User: How can an antibody grip a surface that mixes water-loving charged groups with greasy side chains? My target is a Clp R domain-containing protein from Kitasatospora.

Target: MTEHTLAPTDGPDALDDLLDAARAGTVERGHNEVATGHLLLALHGQVPGVAPGALAEAVGRSLAAHTWSRFPVPAGEFPPLSRYAGEVHQRLADGGPGPLAARLPPAVLECEPSGPGRLALHALGLTTRRAHRELVSAAAGRVSAPAGRRAGARRGRSRPAW

Starting Fv: VH: QVQLQESGPGLVKPSQTLSLTCTVSAYSIIGIVYWNWIRQHPGKGLEWIGYIDNSGSTNYNPSLKSRVTISRDTSKNQFSLKLSSVTAADTAVYYCARKRILSQFGSWGQGTTLTVSS VL: DIQMTQSPSSLSASVGDRVTITCRASQNINSNLAWYQQKPGKVPKPLIYSANLRSSGVPSRFSGSGSGTDFTLTISSLQPEDVATYFCHQYYSDSYTFGAGTKLELK

Backbone model:
């Protein structure tokens, strides 16, 4: 079946769209449960404060390093949510200000003590405090500049007084 | 967000074929979805009639299967129910609804009342 | 078909009460169970799916539990706006079935 690809949207369907996209990404990778990393990837680079390519790369590395169960999902079934992906889902279902993509990183960091989602966010410098700051900005209608692709500028920026 | 709207005649005579259409707007197509018809008799519970998926595959409630046809017009973003040989027992509110795999009926139309009257 | 037996068929409770509604499947459905709320003259509203996951926007006083054949919907502190009929629904098989409903009223 050919299906149209749509970006996740705000509104009553947004959480369901996130889960559908995450499940699809989990199946594509041959993984046997939907982890918090799959949720992060499913937002198609809409997470504020990071560049889309940087997030996808960091999450991809974290998922590749993760130990997966050897038991495949039975034919005709789909992978279940991991415990922490389930807890993140419940946190997102409670609602709150801001778009889903801005609410997801703080939810991952608050719910998951260690694991692929947290590791990927920390690799990008998206600490709990920074993720909440991005959420506040997004809830106020601001769009933060992406943080990725500035490595060279940062290393060469400590210049003497000029 | 997905919106569903039923349309149909409201009143049908016994032995005729009921024909209802659901128009779907602004929908996500990520993942596997099922397009359903569900009815509710006056003062009673919900009865699932059948679905059609995005591949055109159908599945019907066994108790209704001999009288039910569900079809889809992808060019109009519509799917339709035909229920043949109706009787007074088919009087109900008819809903269209979208269900995602491993999930609930998350989006419902407002329902349309069908009355079968001689 | 998988039969869904819902109990009680009706109950009355006071604001603030903890309310429990049960649903039993005639065979193992894993966690493929949803709960809906329907108010008079309104369409059913999704509450819970996968036995215990709240749908978006559903207040946290609603919770679901169970797996296999026995499932429970709990309202931790009943509010006046929770007066409704509640239905369970199995989607383990491709022939979906609903419970007969539980009508919840205020005392």
């Amino acid at each position: 079946m050919t299906e149209h690809t749509l970006a996740p949207t705000d509104g009553p369907d947004a959480l369901d769209d996130l889960l559908d996209a995450a499940r699809a990404g989990t199946v594509e990778r041959g993984h046997n449960e939907v982890a918090t990393g799959h949720l992060l990837l499913a937002l198609h680079g809409q997470v504020p404060g990071v560049a889309p390519g940087a997030l996808a790369e960091a999450v991809g590395r974290s998922l590749a390093a993760h130990t997966w169960s050897r038991f495949p999902v039975p034919a005709g079934e789909f992978p279940p949510l991991s415990r922490y992906a389930g807890e993140v889902h419940q946190r997102l279902a409670d609602g709150g200000p801001g778009p889903l993509a801005a609410r997801l990183p703080p939810a991952v960091l608050e719910c998951e003590p260690s694991g692929p989602g947290r590791l990927a966010l920390h690799a990008l410098g998206l600490t709990t405090r920074r993720a909440h700051r991005e959420l506040v900005s997004a809830a106020a209608g601001r769009v933060s500049a992406p943080a990725g692709r500035r490595a060279g500028a940062r290393r060469g920026r400590s210049r003497p007084a000029w | 967000q997905v919106q569903l709207q039923e349309s149909g005649p409201g009143l049908v005579k016994p032995s005729q074929t009921l024909s209802l259409t659901c128009t779907v707007s602004a929908y996500s197509i990520i993942g596997i979805v099922y397009w359903n018809w569900i009815r509710q008799h006056p003062g009673k519970g919900l009865e699932w009639i059948g679905y059609i998926d995005n591949s055109g595959s159908t599945n019907y409630n066994p108790s209704l299967k001999s009288r039910v046809t569900i079809s889809r017009d992808t060019s109009k973003n519509q799917f339709s129910l035909k229920l043949s040989s109706v009787t007074a027992a088919d009087t109900a509110v008819y809903y269209c609804a979208r269900k995602r795999i491993l999930s609930q009926f998350g989006s419902w139309g407002q329902g349309t009342t069908l009355t079968v009257s001689s | 078909d998988i039969q869904m037996t819902q109990s009680p068929s009706s109950l009355s409770a006071s604001v603030g009460d903890r309310v429990t509604i049960t649903c039993r499947a005639s065979q193992n459905i894993n966690s493929n169970l949803a709960w809906y709320q329907q108010k008079p003259g309104k369409v059913p509203k999704p509450l819970i799916y996968s036995a215990n996951l709240r749908s978006s926007g559903v207040p946290s006083r609603f919770s679901g539990s169970g797996s296999g054949t026995d499932f429970t919907l709990t309202i931790s502190s009943l509010q006046p706006e929770d007066v409704a009929t509640y239905f369970c629904h199995q989607y383990y098989s491709d022939s979906y079935t609903f419970g007969a409903g539980t009508k919840l009223e205020l005392k």

Expert: It has to repay the cost of displacing water by matching both chemistry and shape. All structures and outcomes here are computed, not measured. Numbering runs sequentially along each chain, without an antibody scheme, and the reference is the best design so far.

User: What about heavy-chain S55→G with light-chain S55→G?

Expert: This candidate is predicted to bind worse, so the start remains the reference. Glycine can loosen CDR-H2 and CDR-L2, but neither design is reliably placed on the target, so contacts offer no explanation.

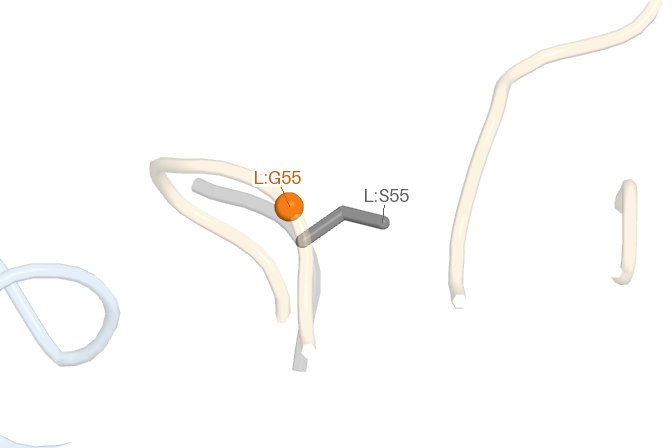
Light-chain S55→G, with the old side chain gray and the new orange; target residues, blue in close-ups, are too distant to appear. Only one of the repeated predictions is pictured each time, with dashes for its possible hydrogen bonds; the description keeps to bonds found in a majority of the models.

User: And heavy-chain L102→F, in CDR-H3?

Expert: It comes out far ahead in the prediction and becomes the reference. The antibody now takes a definite position, with the phenylalanine against target G76 and F78. The broad ring probably fits this patch better than leucine.

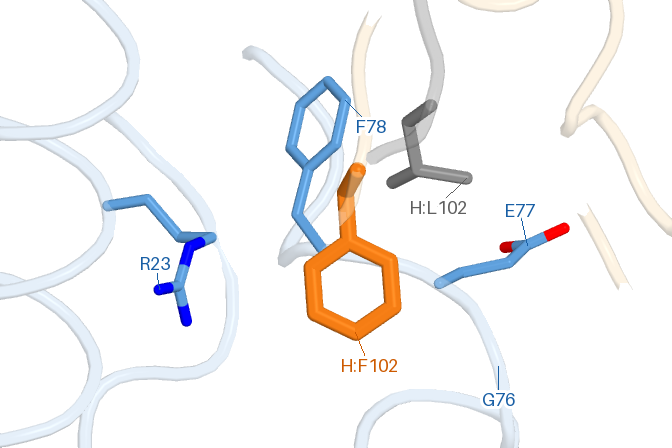
Heavy-chain L102→F beside target R23, G76, E77 and F78.

User: Heavy-chain Q104→R with light-chain N30→Y?

Expert: This is expected to be a stronger binder, and both mutations carry forward. In CDR-H3, glutamine only grazes target D16, whereas arginine forms a salt bridge with it. In CDR-L1, tyrosine keeps asparagine's contact with target E77 and also reaches P74. The antibody shifts, pairing heavy-chain R100 with target D13. Charge pairing and wider packing may both contribute.

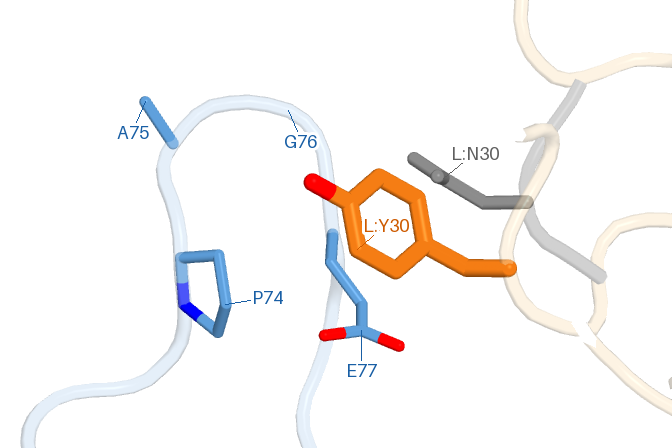
Light-chain N30→Y beside target P74 through E77.

User: Heavy-chain Y34→K?

Expert: Predicted binding is essentially unchanged, and the reference stands. Neither side chain at this CDR-H1 position holds a target contact, so the added charge apparently finds no partner.

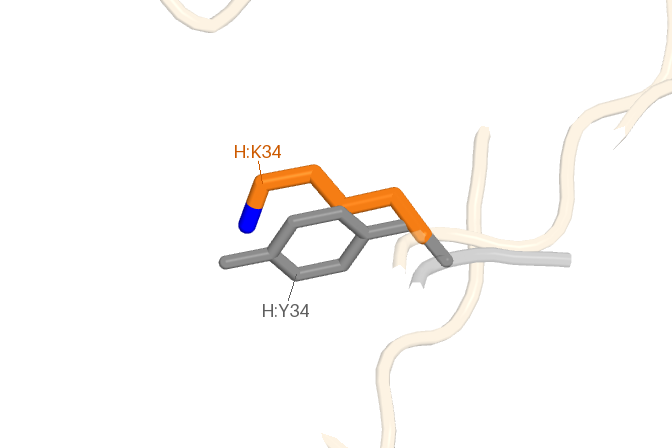
Heavy-chain Y34→K, with no target residue near enough to draw.

User: Heavy-chain R100→Y and R104→K together?

Expert: The pair is computed to be highly unfavorable and is dropped. In the reference, heavy-chain R100 forms salt bridges with target D13, D17 and D20, and heavy-chain R104 with target D16. The candidate cannot be placed reliably. Removing a positive charge from this acidic helix is a plausible cause, though neither mutation is isolated.

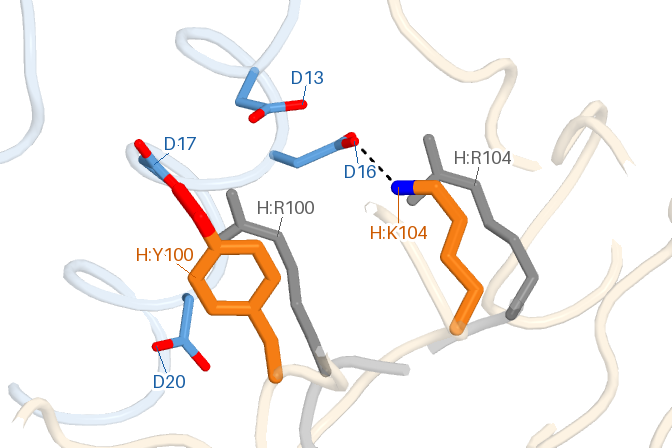
Heavy-chain R100→Y and R104→K beside target D13, D16, D17 and D20.

User: Light-chain S50→H, in CDR-L2?

Expert: It comes out level in the prediction, so serine stays. A faint touch on target R23 gives way to ring packing against target F78, apparently an even trade.

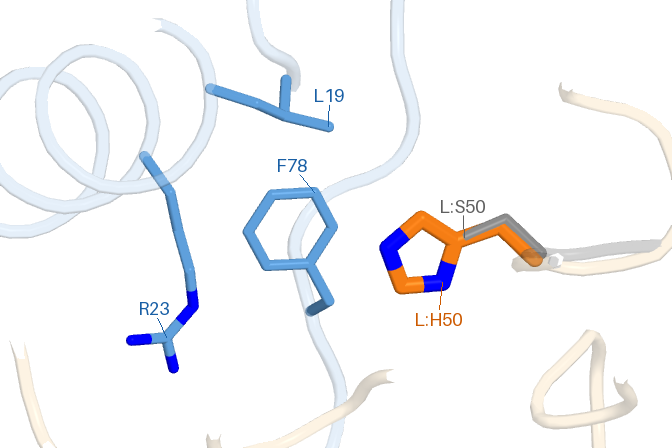
Light-chain S50→H beside target L19, R23 and F78.

User: Light-chain R54→H, in the same loop?

Expert: This candidate is expected to be a much weaker binder, so arginine stays. Arginine makes a salt bridge with target D94 and a backbone hydrogen bond to target Q90; with histidine, no dependable arrangement emerges. Being shorter and mostly neutral, histidine probably cannot replace that charge pair.

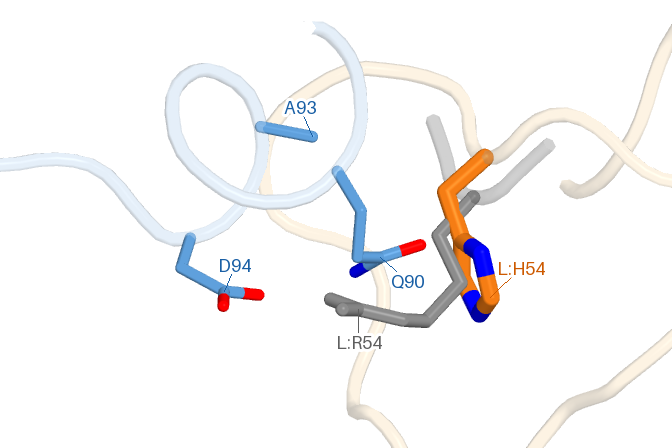
Light-chain R54→H beside target Q90, A93 and D94.

User: Light-chain N52→L with L53→Y?

Expert: They come out behind in the prediction and are not kept. Light-chain position 52 skims target Q90 either way, while tyrosine retains leucine's contacts with target L81 and H89 and adds Q90. Elsewhere, some contacts form and heavy-chain R100 loses target D13. These mixed changes do not clearly explain the decline.

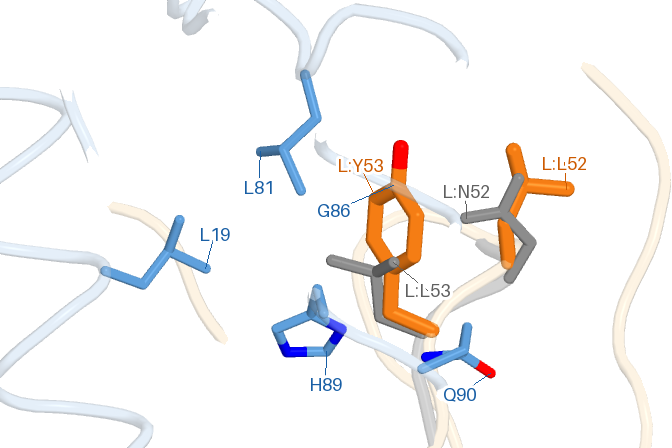
Light-chain N52→L and L53→Y beside target L81, H89 and Q90.

User: Heavy-chain R98→N with F102→M?

Expert: The candidate is predicted to bind about equally well, leaving the reference unchanged. Asparagine gives up arginine's salt bridge to target D13. Methionine, like phenylalanine, rests against target F78, and heavy-chain I101 joins it. The bridge may be dispensable, or the new packing may offset its loss.

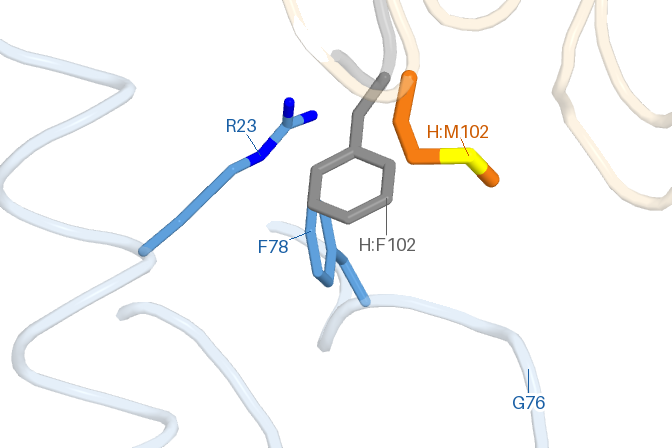
Heavy-chain F102→M beside target R23, G76 and F78, with the old binder laid onto the new pose.

User: Light-chain L53→T with R54→N?

Expert: This falls far behind in the prediction and is set aside. The reference's leucine lies against target L81 and H89, and its arginine pairs with target D94; the candidate has no trustworthy placement. Lost charge would fit the histidine result, though reduced hydrophobic packing may also matter.

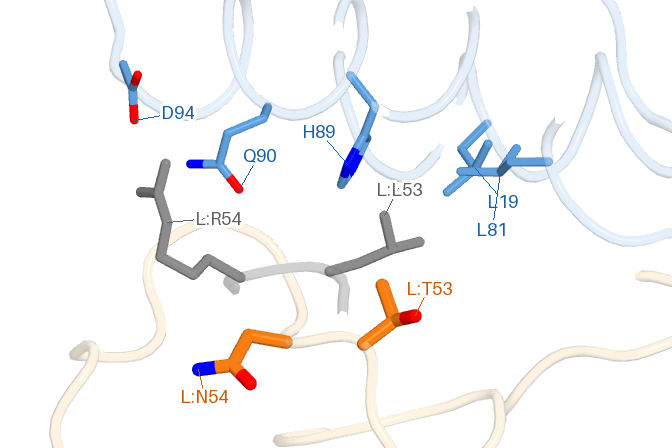
Light-chain L53→T and R54→N beside target L81, H89, Q90 and D94.

User: Heavy-chain R104→K with light-chain N32→D?

Expert: The candidate is predicted to bind far worse, and neither mutation is kept. Lysine preserves the salt bridge to target D16. In CDR-L1, however, an asparagine that brushes target G76 becomes a negative charge near target E77. Repulsion is a likely cause, although lysine may share the blame.

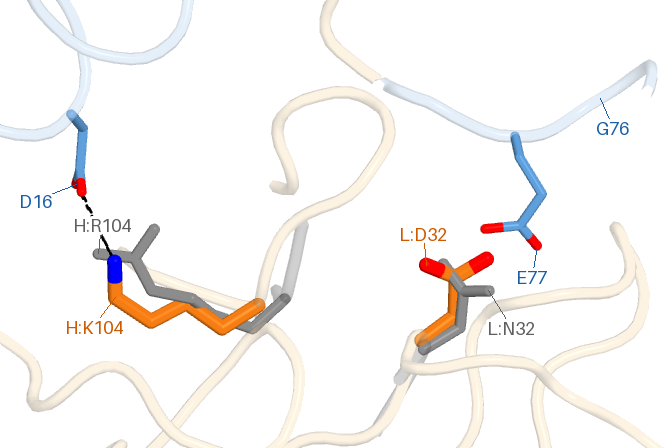
Heavy-chain R104→K and light-chain N32→D beside target D16, G76 and E77.

User: Heavy-chain R100→T with light-chain R54→K?

Expert: This combination is computed to be unfavorable, so both arginines remain. Threonine hydrogen-bonds to target D20 but cannot reproduce arginine's salt bridges. Lysine still pairs with target D94, though the backbone hydrogen bond to target Q90 disappears. The antibody shifts and gains other CDR-H3 contacts, apparently without making up the difference.

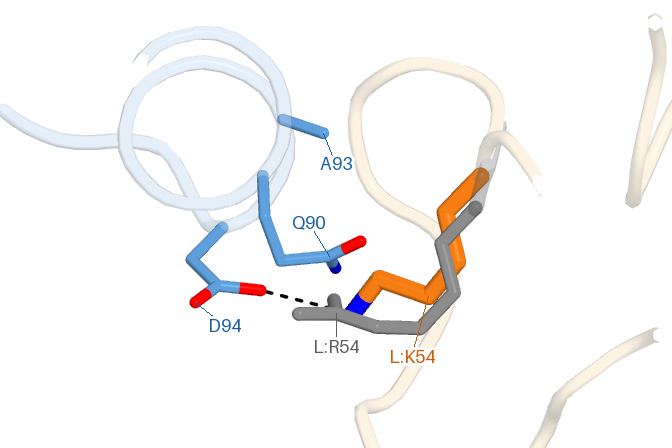
Light-chain R54→K beside target Q90, A93 and D94.

User: Heavy-chain I101→K with light-chain N32→H?

Expert: This candidate is predicted to bind better and becomes the reference. Isoleucine has no lasting contact, whereas lysine makes a backbone hydrogen bond to target D20. Histidine replaces a glancing contact at target G76 with a hydrogen bond to E77 and packing against F78.

As the antibody shifts, heavy-chain R98 gains a salt bridge to target D17, while heavy-chain R100 loses its bridge to target D13. The new hydrogen bonds and packing plausibly help, but neither mutation earns sole credit.

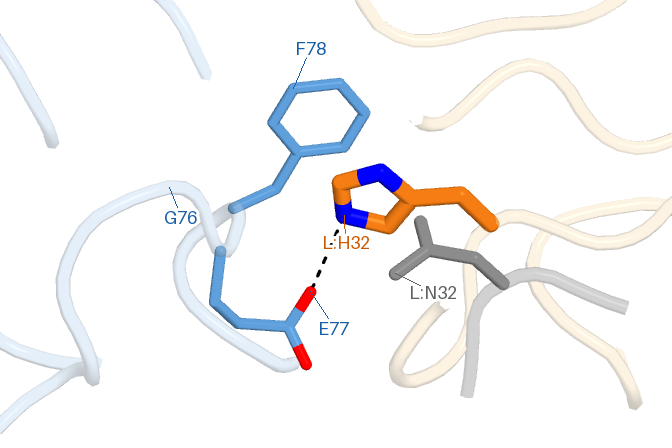
Light-chain N32→H beside target G76, E77 and F78.

User: Heavy-chain I30→G with F105→L?

Expert: The prediction is about even, so the reference holds. In CDR-H1, isoleucine's packing against target H44 gives way to faint contacts with target E3 and H4. Neither residue at heavy-chain position 105 steadily engages the target.

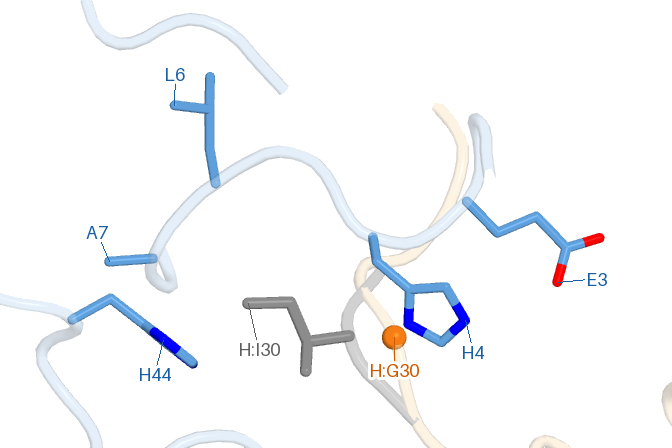
Heavy-chain I30→G beside target E3, H4 and H44.

User: Heavy-chain I30→G with V33→I?

Expert: These are computed to be neutral and are not adopted. Glycine loses the contact with target H44, and heavy-chain position 33 has no persistent partner before or after.

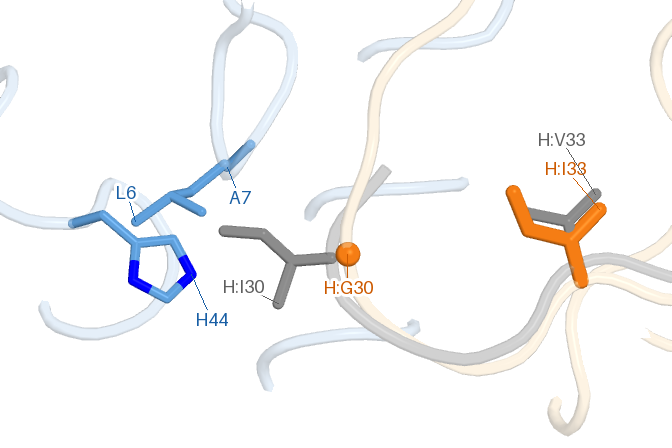
Heavy-chain I30→G and V33→I beside target L6, A7 and H44.

User: And heavy-chain I30→G alone?

Expert: It is expected to bind much like the reference, which stays. Glycine leaves target H44 and scarcely reaches target E3, suggesting that isoleucine's packing contributes little.

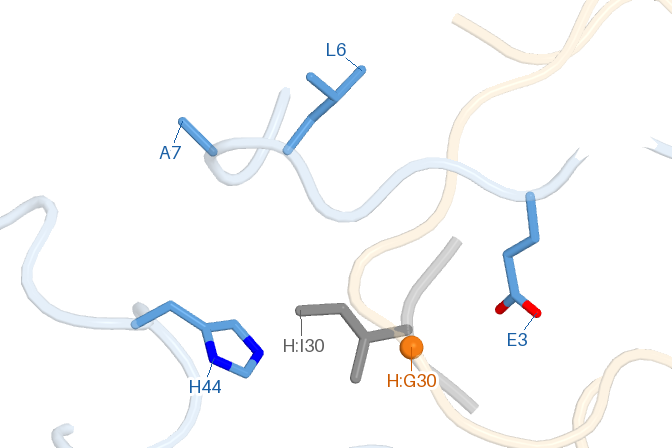
Heavy-chain I30→G beside target E3, L6, A7 and H44.

User: Which design is best overall?

Expert: The one carrying heavy-chain I101→K, L102→F and Q104→R with light-chain N30→Y and N32→H. It is predicted to bind far better than the start, with a confidently modelled interface.

Its sequence: VH: QVQLQESGPGLVKPSQTLSLTCTVSAYSIIGIVYWNWIRQHPGKGLEWIGYIDNSGSTNYNPSLKSRVTISRDTSKNQFSLKLSSVTAADTAVYYCARKRKFSRFGSWGQGTTLTVSS VL: DIQMTQSPSSLSASVGDRVTITCRASQNIYSHLAWYQQKPGKVPKPLIYSANLRSSGVPSRFSGSGSGTDFTLTISSLQPEDVATYFCHQYYSDSYTFGAGTKLELK

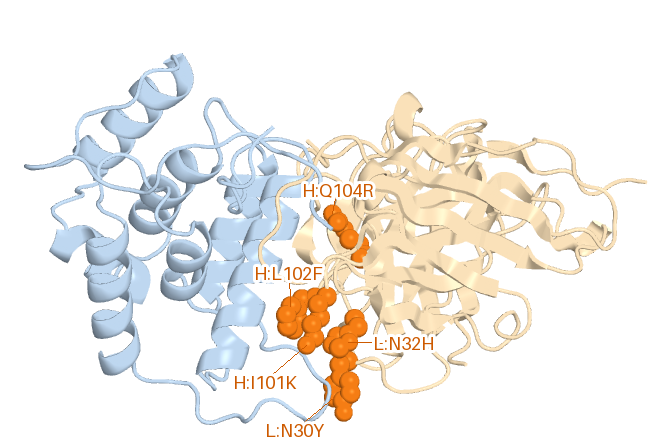
The whole final complex, with the target pale blue, the binder pale orange and side chains that differ from the start as orange spheres.

User: What does this target want from a binder?

Expert: The predictions favor a positively charged CDR-H3 along the acidic helix, with heavy-chain R98, R100 and R104 pairing with target D13, D16, D17 and D20, and heavy-chain K101 adding a backbone hydrogen bond. Heavy-chain position 102 suits a large hydrophobic side chain against target R23, A24, V27 and F78. Phenylalanine has the clearest support, though methionine may serve.

On the light chain, they favor polar rings at positions 30 and 32 facing target E77 and F78, leucine at 53 against target L81 and H89, and arginine at 54 reaching target D94. The tested CDR-H1 positions matter little.

They argue against removing the positive charge at light-chain position 54 and, on evidence from paired mutations only, against neutralizing heavy-chain position 100 or placing an acid beside target E77.